Mutating an antibody Fv against GroES

The target was the co-chaperonin GroES from Streptococcus equi subsp. equi.

Target sequence: MLKPLGDRVVLKFEAEKEQTVGGFVLAASHKEATKVGTVVAVSETGIRTITGDIVPPSVAVGDKVLVEYGSGLEVKDGDQELVICREADILAVLA

Starting Fv, numbered sequentially along each chain: VH: QITLKESGPTLVKPTQTLTLTCTFSGFSLTTDVVSVSWIRQPPGKALEWLALIEGDDDKYNNPSLKSRLTVTKDTSKNQVVLTMTNMDPVDTATYYCARSGLQGGLKYWGQGTLVTVSS VL: DIQMTQSPSSLSTSVGDRVTITCRASQGINRSLAWYQQKPGKAPKLLIYEASHLQSGVASRFSGSGSGTDFTFTISSLQPEDVATYFCQQDFEYPPTFGQGTKLEIK

Predicted starting complex, target first:
Amino acid sequence: MLKPLGDRVVLKFEAEKEQTVGGFVLAASHKEATKVGTVVAVSETGIRTITGDIVPPSVAVGDKVLVEYGSGLEVKDGDQELVICREADILAVLA
Amino acid sequence: QITLKESGPTLVKPTQTLTLTCTFSGFSLTTDVVSVSWIRQPPGKALEWLALIEGDDDKYNNPSLKSRLTVTKDTSKNQVVLTMTNMDPVDTATYYCARSGLQGGLKYWGQGTLVTVSS
Amino acid sequence: DIQMTQSPSSLSTSVGDRVTITCRASQGINRSLAWYQQKPGKAPKLLIYEASHLQSGVASRFSGSGSGTDFTFTISSLQPEDVATYFCQQDFEYPPTFGQGTKLEIK
Repeated sequence: MLKPLGDRVVLKFEAEKEQTVGGFVLAASHKEATKVGTVVAVSETGIRTITGDIVPPSVAVGDKVLVEYGSGLEVKDGDQELVICREADILAVLA
Repeated sequence: QITLKESGPTLVKPTQTLTLTCTFSGFSLTTDVVSVSWIRQPPGKALEWLALIEGDDDKYNNPSLKSRLTVTKDTSKNQVVLTMTNMDPVDTATYYCARSGLQGGLKYWGQGTLVTVSS
Repeated sequence: DIQMTQSPSSLSTSVGDRVTITCRASQGINRSLAWYQQKPGKAPKLLIYEASHLQSGVASRFSGSGSGTDFTFTISSLQPEDVATYFCQQDFEYPPTFGQGTKLEIK
């Protein structure tokens, strides 16, 4: 399991579908500008501020989050393909 | 390490059906987060995307080739299969299989296989 | 289908020179554009995805920019190993389409 440091968060992306017609899945007409991921790891300690305070992560494991396509770095953790990004890359937490 | 490799006949006669197999390793095609695509390149020409398949059997064919293409997978063998009917000399090309990255582009490519269509 | 128009079609320049290749989409594709390098007899190699994101393991002299319809690929200082054909590709909608390529040579 990757353990991100500081303001980094590990995401797993979700499938982007879908509709079926006559047993065929229709592809989306075009790529969205954003992507939904699930948080699978956060920094245990968060960020130390300039005054020495510790700011905990703003998201939690299990949260669904919205990011711009291309955000972060693709990484492997065992057989899983994940993305490590900064908290600032997260646009919103979805309800 | 992720790899893909194309296999199949290198010479096909006009009107015959081409069947190509992409054998891959280092990942499983079990979700629709990534896809495996077939792409061809006629000698000296631009790349043309043919089809893709995802882990949940979602698939899409290039409309310009319509019903000539069928793409399937065999998850137990880590294989994706392209079938292309009614081959013609203009279909002579190097055929590649490639896997998408998580967020764009075709990140992993096979070495390609040249298929020549001639009588 | 979205047409991708590359320019120039070929380019001959010197080691150390800055190289610029442009790609224009026939309609808006946001940032859904990739750049590939292809050497003779080899498969394409992904260099840049989402217009400006450098693929892991790709040298930092390569960069990309643009959004909408106009995109630029840059090599900041040409190296001998960069002799290749370069392609853009949109993955905004099906079918993904490629530019015709830019053949880059050294004088």

Every structure described here, and every gain, loss or lack of change, was computed rather than measured.

Step 1. Light N30R replaced a CDR-L1 asparagine that only grazed target K31 and A33. Predicted binding was unchanged, and the starting Fv remained the template. The arginine lay against target A33 and hydrogen-bonded to the K31 backbone, but these added contacts brought no net benefit.

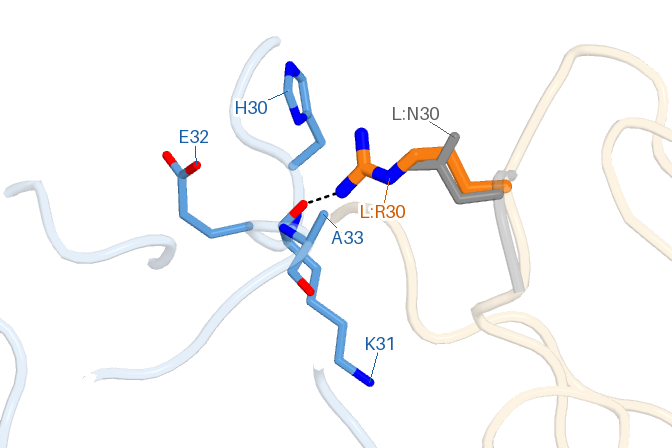
Light N30R beside target K31 and A33, with the old side chain gray, the new one orange and target residues blue. The close-ups each come from a single predicted structure, whose polar contacts are dashed; some don't hold up in repeat predictions, and the text doesn't count them.

Step 2. Heavy V33P/Q103M was combined with light H53N. Heavy V33 had touched target F13 and E14, while heavy Q103 met F13 and hydrogen-bonded to G70, S71 and E74. Light H53 had rested on target G70 and bonded to its backbone. Predicted affinity rose, and this became the template. Proline kept the valine's contacts, asparagine kept the histidine's hydrogen bond, and methionine spread over target Y69, G70, S71 and E74. Proline may have stiffened CDR-H1, but no mutation could be credited individually.

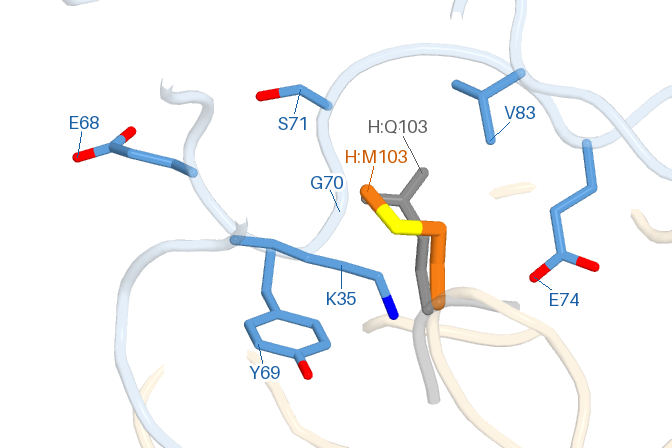
Heavy Q103M among target Y69, G70, S71 and E74.

Step 3. Heavy G104Y put a large ring on a CDR-H3 residue that had only brushed target K31 and E74. The mutation was predicted to be damaging and was dropped. Tyrosine reached target Y69, but target K31 lost its salt bridges to light E50 and D91 and its backbone bond to light F92. The added bulk probably displaced this lysine from its partners.

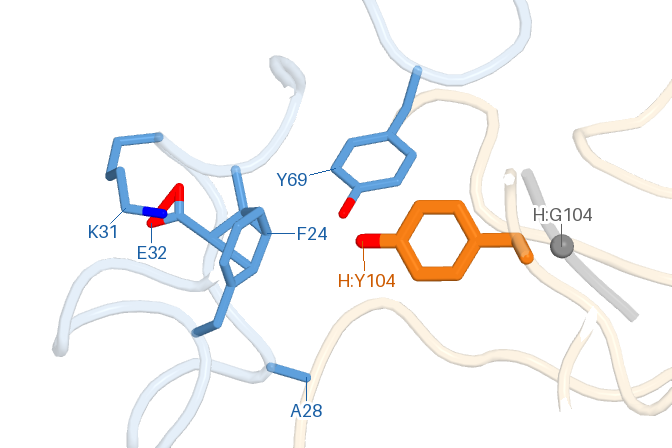
Heavy G104Y near target K31 and Y69.

Step 4. Light Y94R altered a CDR-L3 residue whose backbone had hydrogen-bonded to that of target S29. The modelled interface improved slightly, and the mutation joined the template. Arginine made only marginal contact with target S29, and a salt bridge between heavy K107 and target E81 disappeared, so the contacts did not explain the gain.

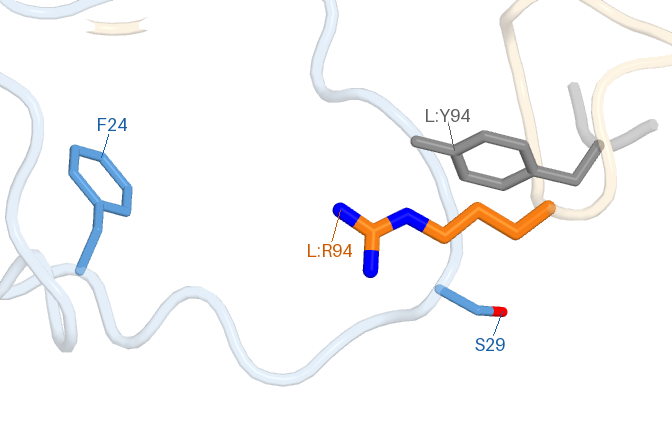
Light Y94R with target F24 and S29.

Step 5. Heavy M103Q restored the original glutamine where methionine now touched target F13, Y69, G70 and V83. The reversal was predicted to be tolerated, and the template kept methionine. Glutamine hydrogen-bonded to the backbone of target G70 and S71, apparently making up for its smaller nonpolar contact. This suggested that methionine alone had not produced the gain in step 2.

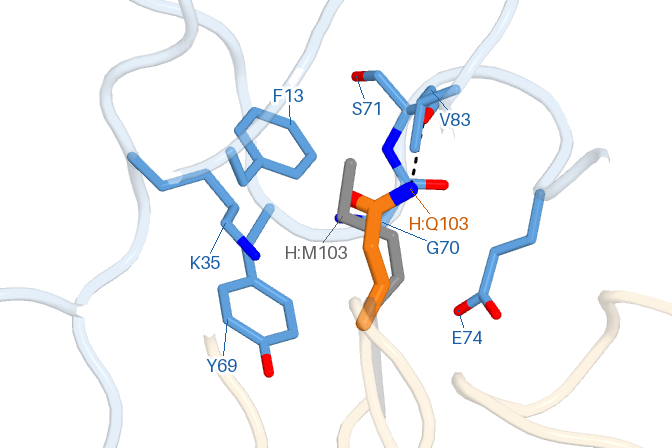
Heavy M103Q beside target F13, G70 and S71.

Step 6. Heavy D32A/P33E/M103Y changed an aspartate near the like-charged target E81, the proline against target F13 and E14, and the methionine spanning target F13, Y69, G70 and V83. Predicted affinity held steady, leaving the template as it was. Alanine removed the charge conflict, glutamate formed a salt bridge with target K35, and tyrosine covered the methionine's site while bonding to the target S71 backbone. The site seemed roomy enough for a ring, although gains and losses may have cancelled.

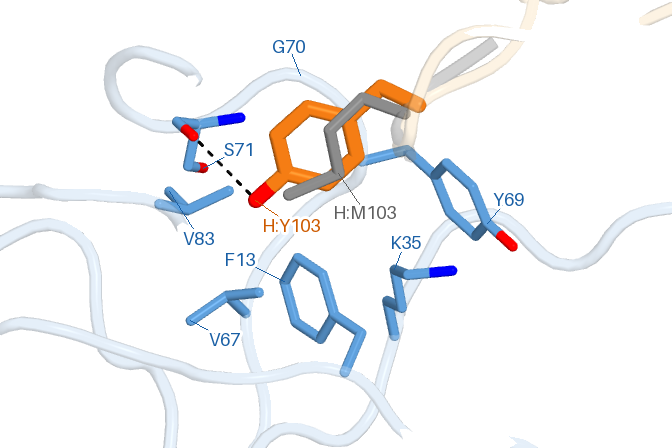
Heavy M103Y among target F13, K35, Y69, S71 and V83.

Step 7. Heavy D58E lengthened a CDR-H2 side chain that had no lasting contact with the target. Predicted binding did not shift, and the mutation was left out. Glutamate reached target E18, which also paired with light R94. Repulsion between the acids may have offset the new contacts.

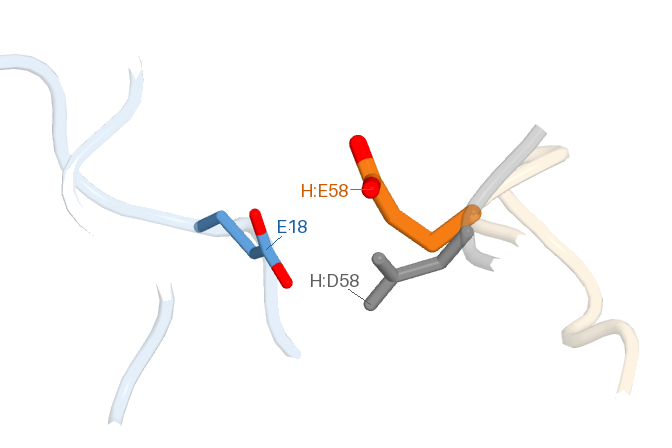
Heavy D58E and target E18.

Step 8. Light N30R was tried again on the current template, where the asparagine made no stable target contact. It was predicted to be advantageous and was carried forward. Arginine lay against target A33, and heavy M103 gained contact with target S71. Because the A33 contact had also appeared in step 1, the benefit probably depended on the mutations adopted since. A neutral mutation can be worth retesting once its surroundings change.

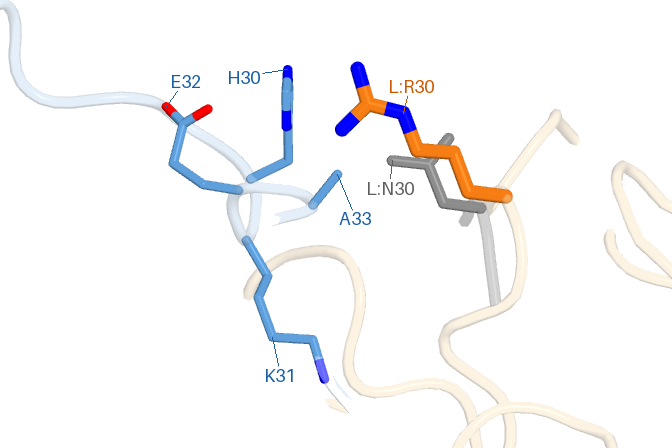
Light N30R alongside target H30, K31, E32 and A33.

Step 9. Heavy Y108K placed a positive charge on a CDR-H3 residue that had skimmed target E81. Predicted affinity fell, so tyrosine stayed. Lysine found no steady partner on the target, despite the nearby acid. The ring may have supported the shape of the loop, though the contacts gave no clear cause.

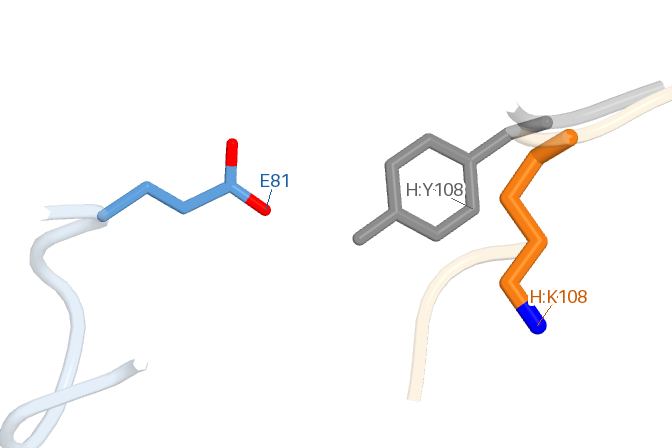
Heavy Y108K and target E81.

Step 10. Heavy P33D/M103Q was paired with light F92L. Proline had touched target F13 and E14, methionine a broad patch including F13, Y69 and V83, and phenylalanine H30 and the K31 backbone. The modelled interface deteriorated, and the set was discarded. Aspartate gained a salt bridge to target K35, but glutamine missed F13 and Y69, and leucine missed H30. Reduced contact with these target rings may have been responsible. Since glutamine alone had been tolerated, suspicion fell on the other mutations or the combination.

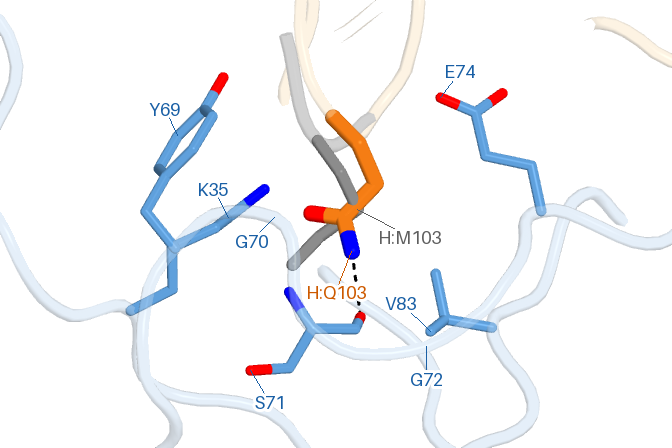
Heavy M103Q near target G70, S71, E74 and V83.

Step 11. Heavy L102V shortened a CDR-H3 leucine that nestled against target E74, E81 and L82, its backbone bonding to K35 and E74. Predicted binding was reduced, and leucine was retained. Valine touched target F13 and E81 and kept the E74 hydrogen bond, but lost the other contacts, while heavy M103 slipped off target G70 and S71. Valine was probably too short to fill the site.

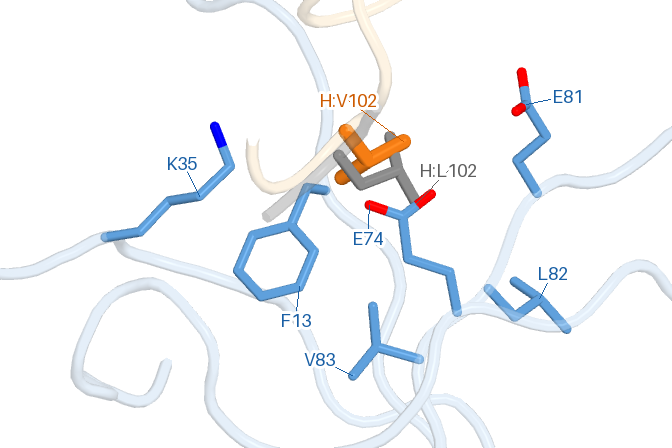
Heavy L102V among target F13, E74, E81 and L82.

Step 12. Heavy L102I exchanged the same leucine, lying against target E74, E81 and L82, for its isomer. This was predicted to be tolerated, with no gain to carry forward. Isoleucine contacted target F13, E74, E81 and V83. Like valine, it branches near the backbone and gave up target K35 and L82, so side-chain size seemed the likelier requirement.

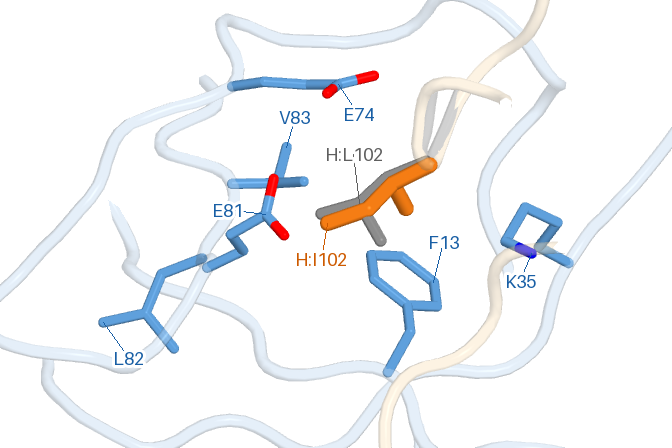
Heavy L102I among target F13, E74, E81 and V83.

Step 13. Heavy G55D added an acidic side chain at a CDR-H2 position with no regular target contact. The change was predicted to be damaging and was not kept. Aspartate touched target A15, while heavy M103 lost contact with target K35 and G70. The loop may have needed glycine's flexibility, or the charge may have sat poorly near target E16.

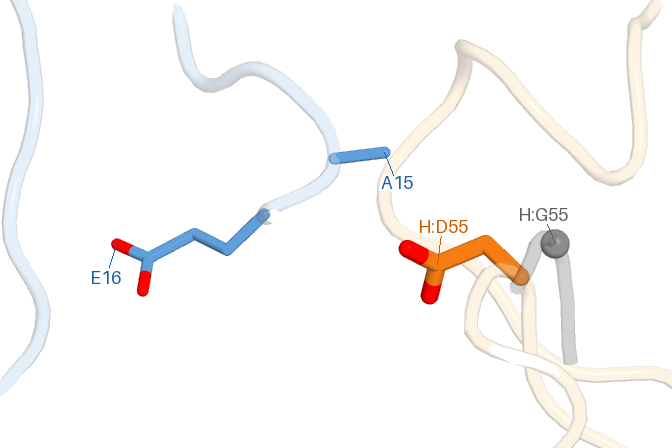
Heavy G55D beside target A15 and E16.

Step 14. Heavy L102V was combined with light R30S/F92L. Leucine had lain against target E74, E81 and L82, arginine against A33, and phenylalanine against H30. Predicted affinity fell, and the template stood. Valine held only target E74, serine had no steady contact, and light L92 kept only its backbone bond to target K31. A new salt bridge from heavy D56 to target K17 apparently could not compensate. Valine had already been unfavorable alone, so the share of the light mutations remained uncertain.

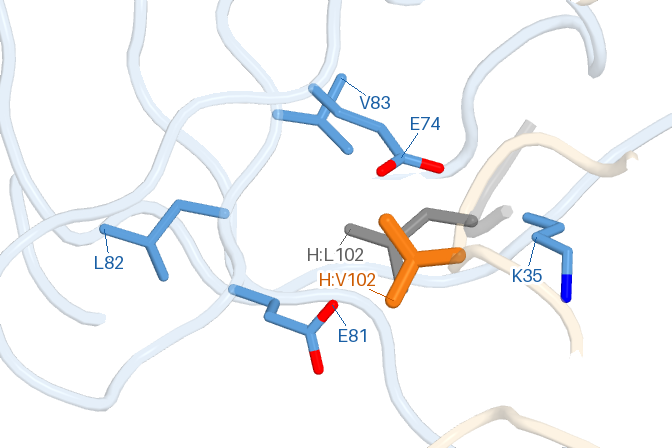
Heavy L102V with target K35, E74, E81 and L82.

Step 15. Heavy D58E/Y60E and light P96F changed residues that all lacked persistent target contacts. The modelled interface neither improved nor deteriorated, and none was adopted. Heavy E58 again met the like-charged target E18, while the other new side chains stayed off the target, which probably explained the lack of effect.

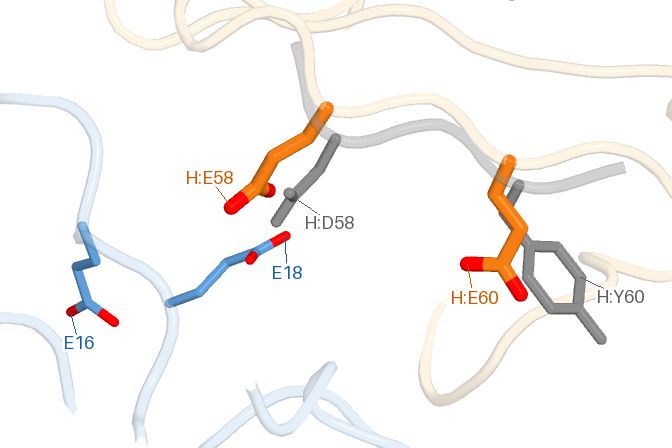
Heavy D58E/Y60E with target E16 and E18.

Step 16. Light F92Q put a polar side chain on the residue that leaned on target H30 and shared a backbone hydrogen bond with target K31. Predicted binding was unchanged, and phenylalanine stayed. Glutamine lost target H30 but kept the backbone bond and added a side-chain bond to the K31 backbone, plausibly an even trade.

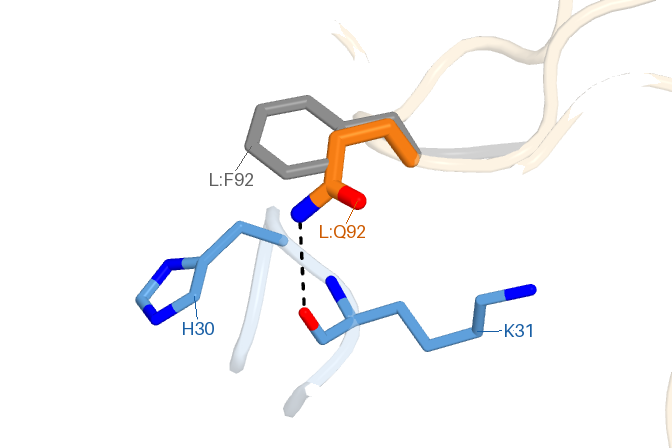
Light F92Q beside target H30 and K31.

The best design was the template from step 8, carrying heavy V33P/Q103M and light N30R/H53N/Y94R. Its predicted binding was far better than that of the starting Fv, although the interface was modelled with only moderate confidence.

Final Fv: VH: QITLKESGPTLVKPTQTLTLTCTFSGFSLTTDPVSVSWIRQPPGKALEWLALIEGDDDKYNNPSLKSRLTVTKDTSKNQVVLTMTNMDPVDTATYYCARSGLMGGLKYWGQGTLVTVSS VL: DIQMTQSPSSLSTSVGDRVTITCRASQGIRRSLAWYQQKPGKAPKLLIYEASNLQSGVASRFSGSGSGTDFTFTISSLQPEDVATYFCQQDFERPPTFGQGTKLEIK

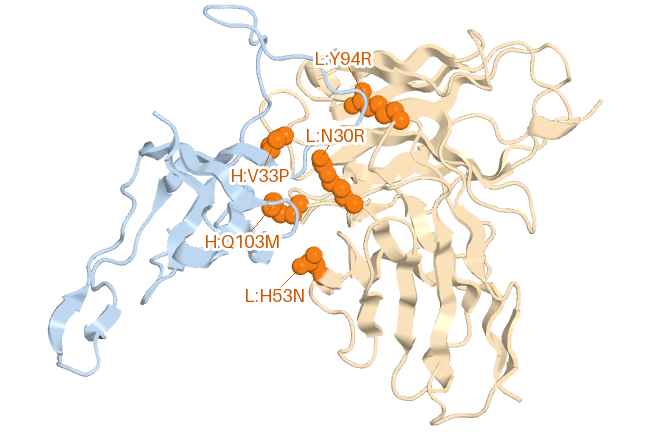
The whole final complex, with the target pale blue, the binder pale orange and side chains that differ from the start as orange spheres.

The predictions favored an interface centered on CDR-H3. Heavy 102 needed a nonpolar side chain the size of leucine or isoleucine against target E74 and E81. Heavy 103 accepted methionine, glutamine or, in combination, tyrosine along target G70 and S71. Opposite charges framed this core, with heavy R99 and K107 meeting target E81 and E74, and light E50 and D91 holding target K31.

Around it, the models favored heavy P33 against target F13 and E14 together with light N53, and arginine at light 94 and, in that background, at light 30. Light 92 could offer either a ring to target H30 or an amide to the K31 backbone. The predictions argued against valine at heavy 102, bulk at heavy 104, aspartate at heavy 55 and lysine at heavy 108, and against giving up close packing for a new salt bridge.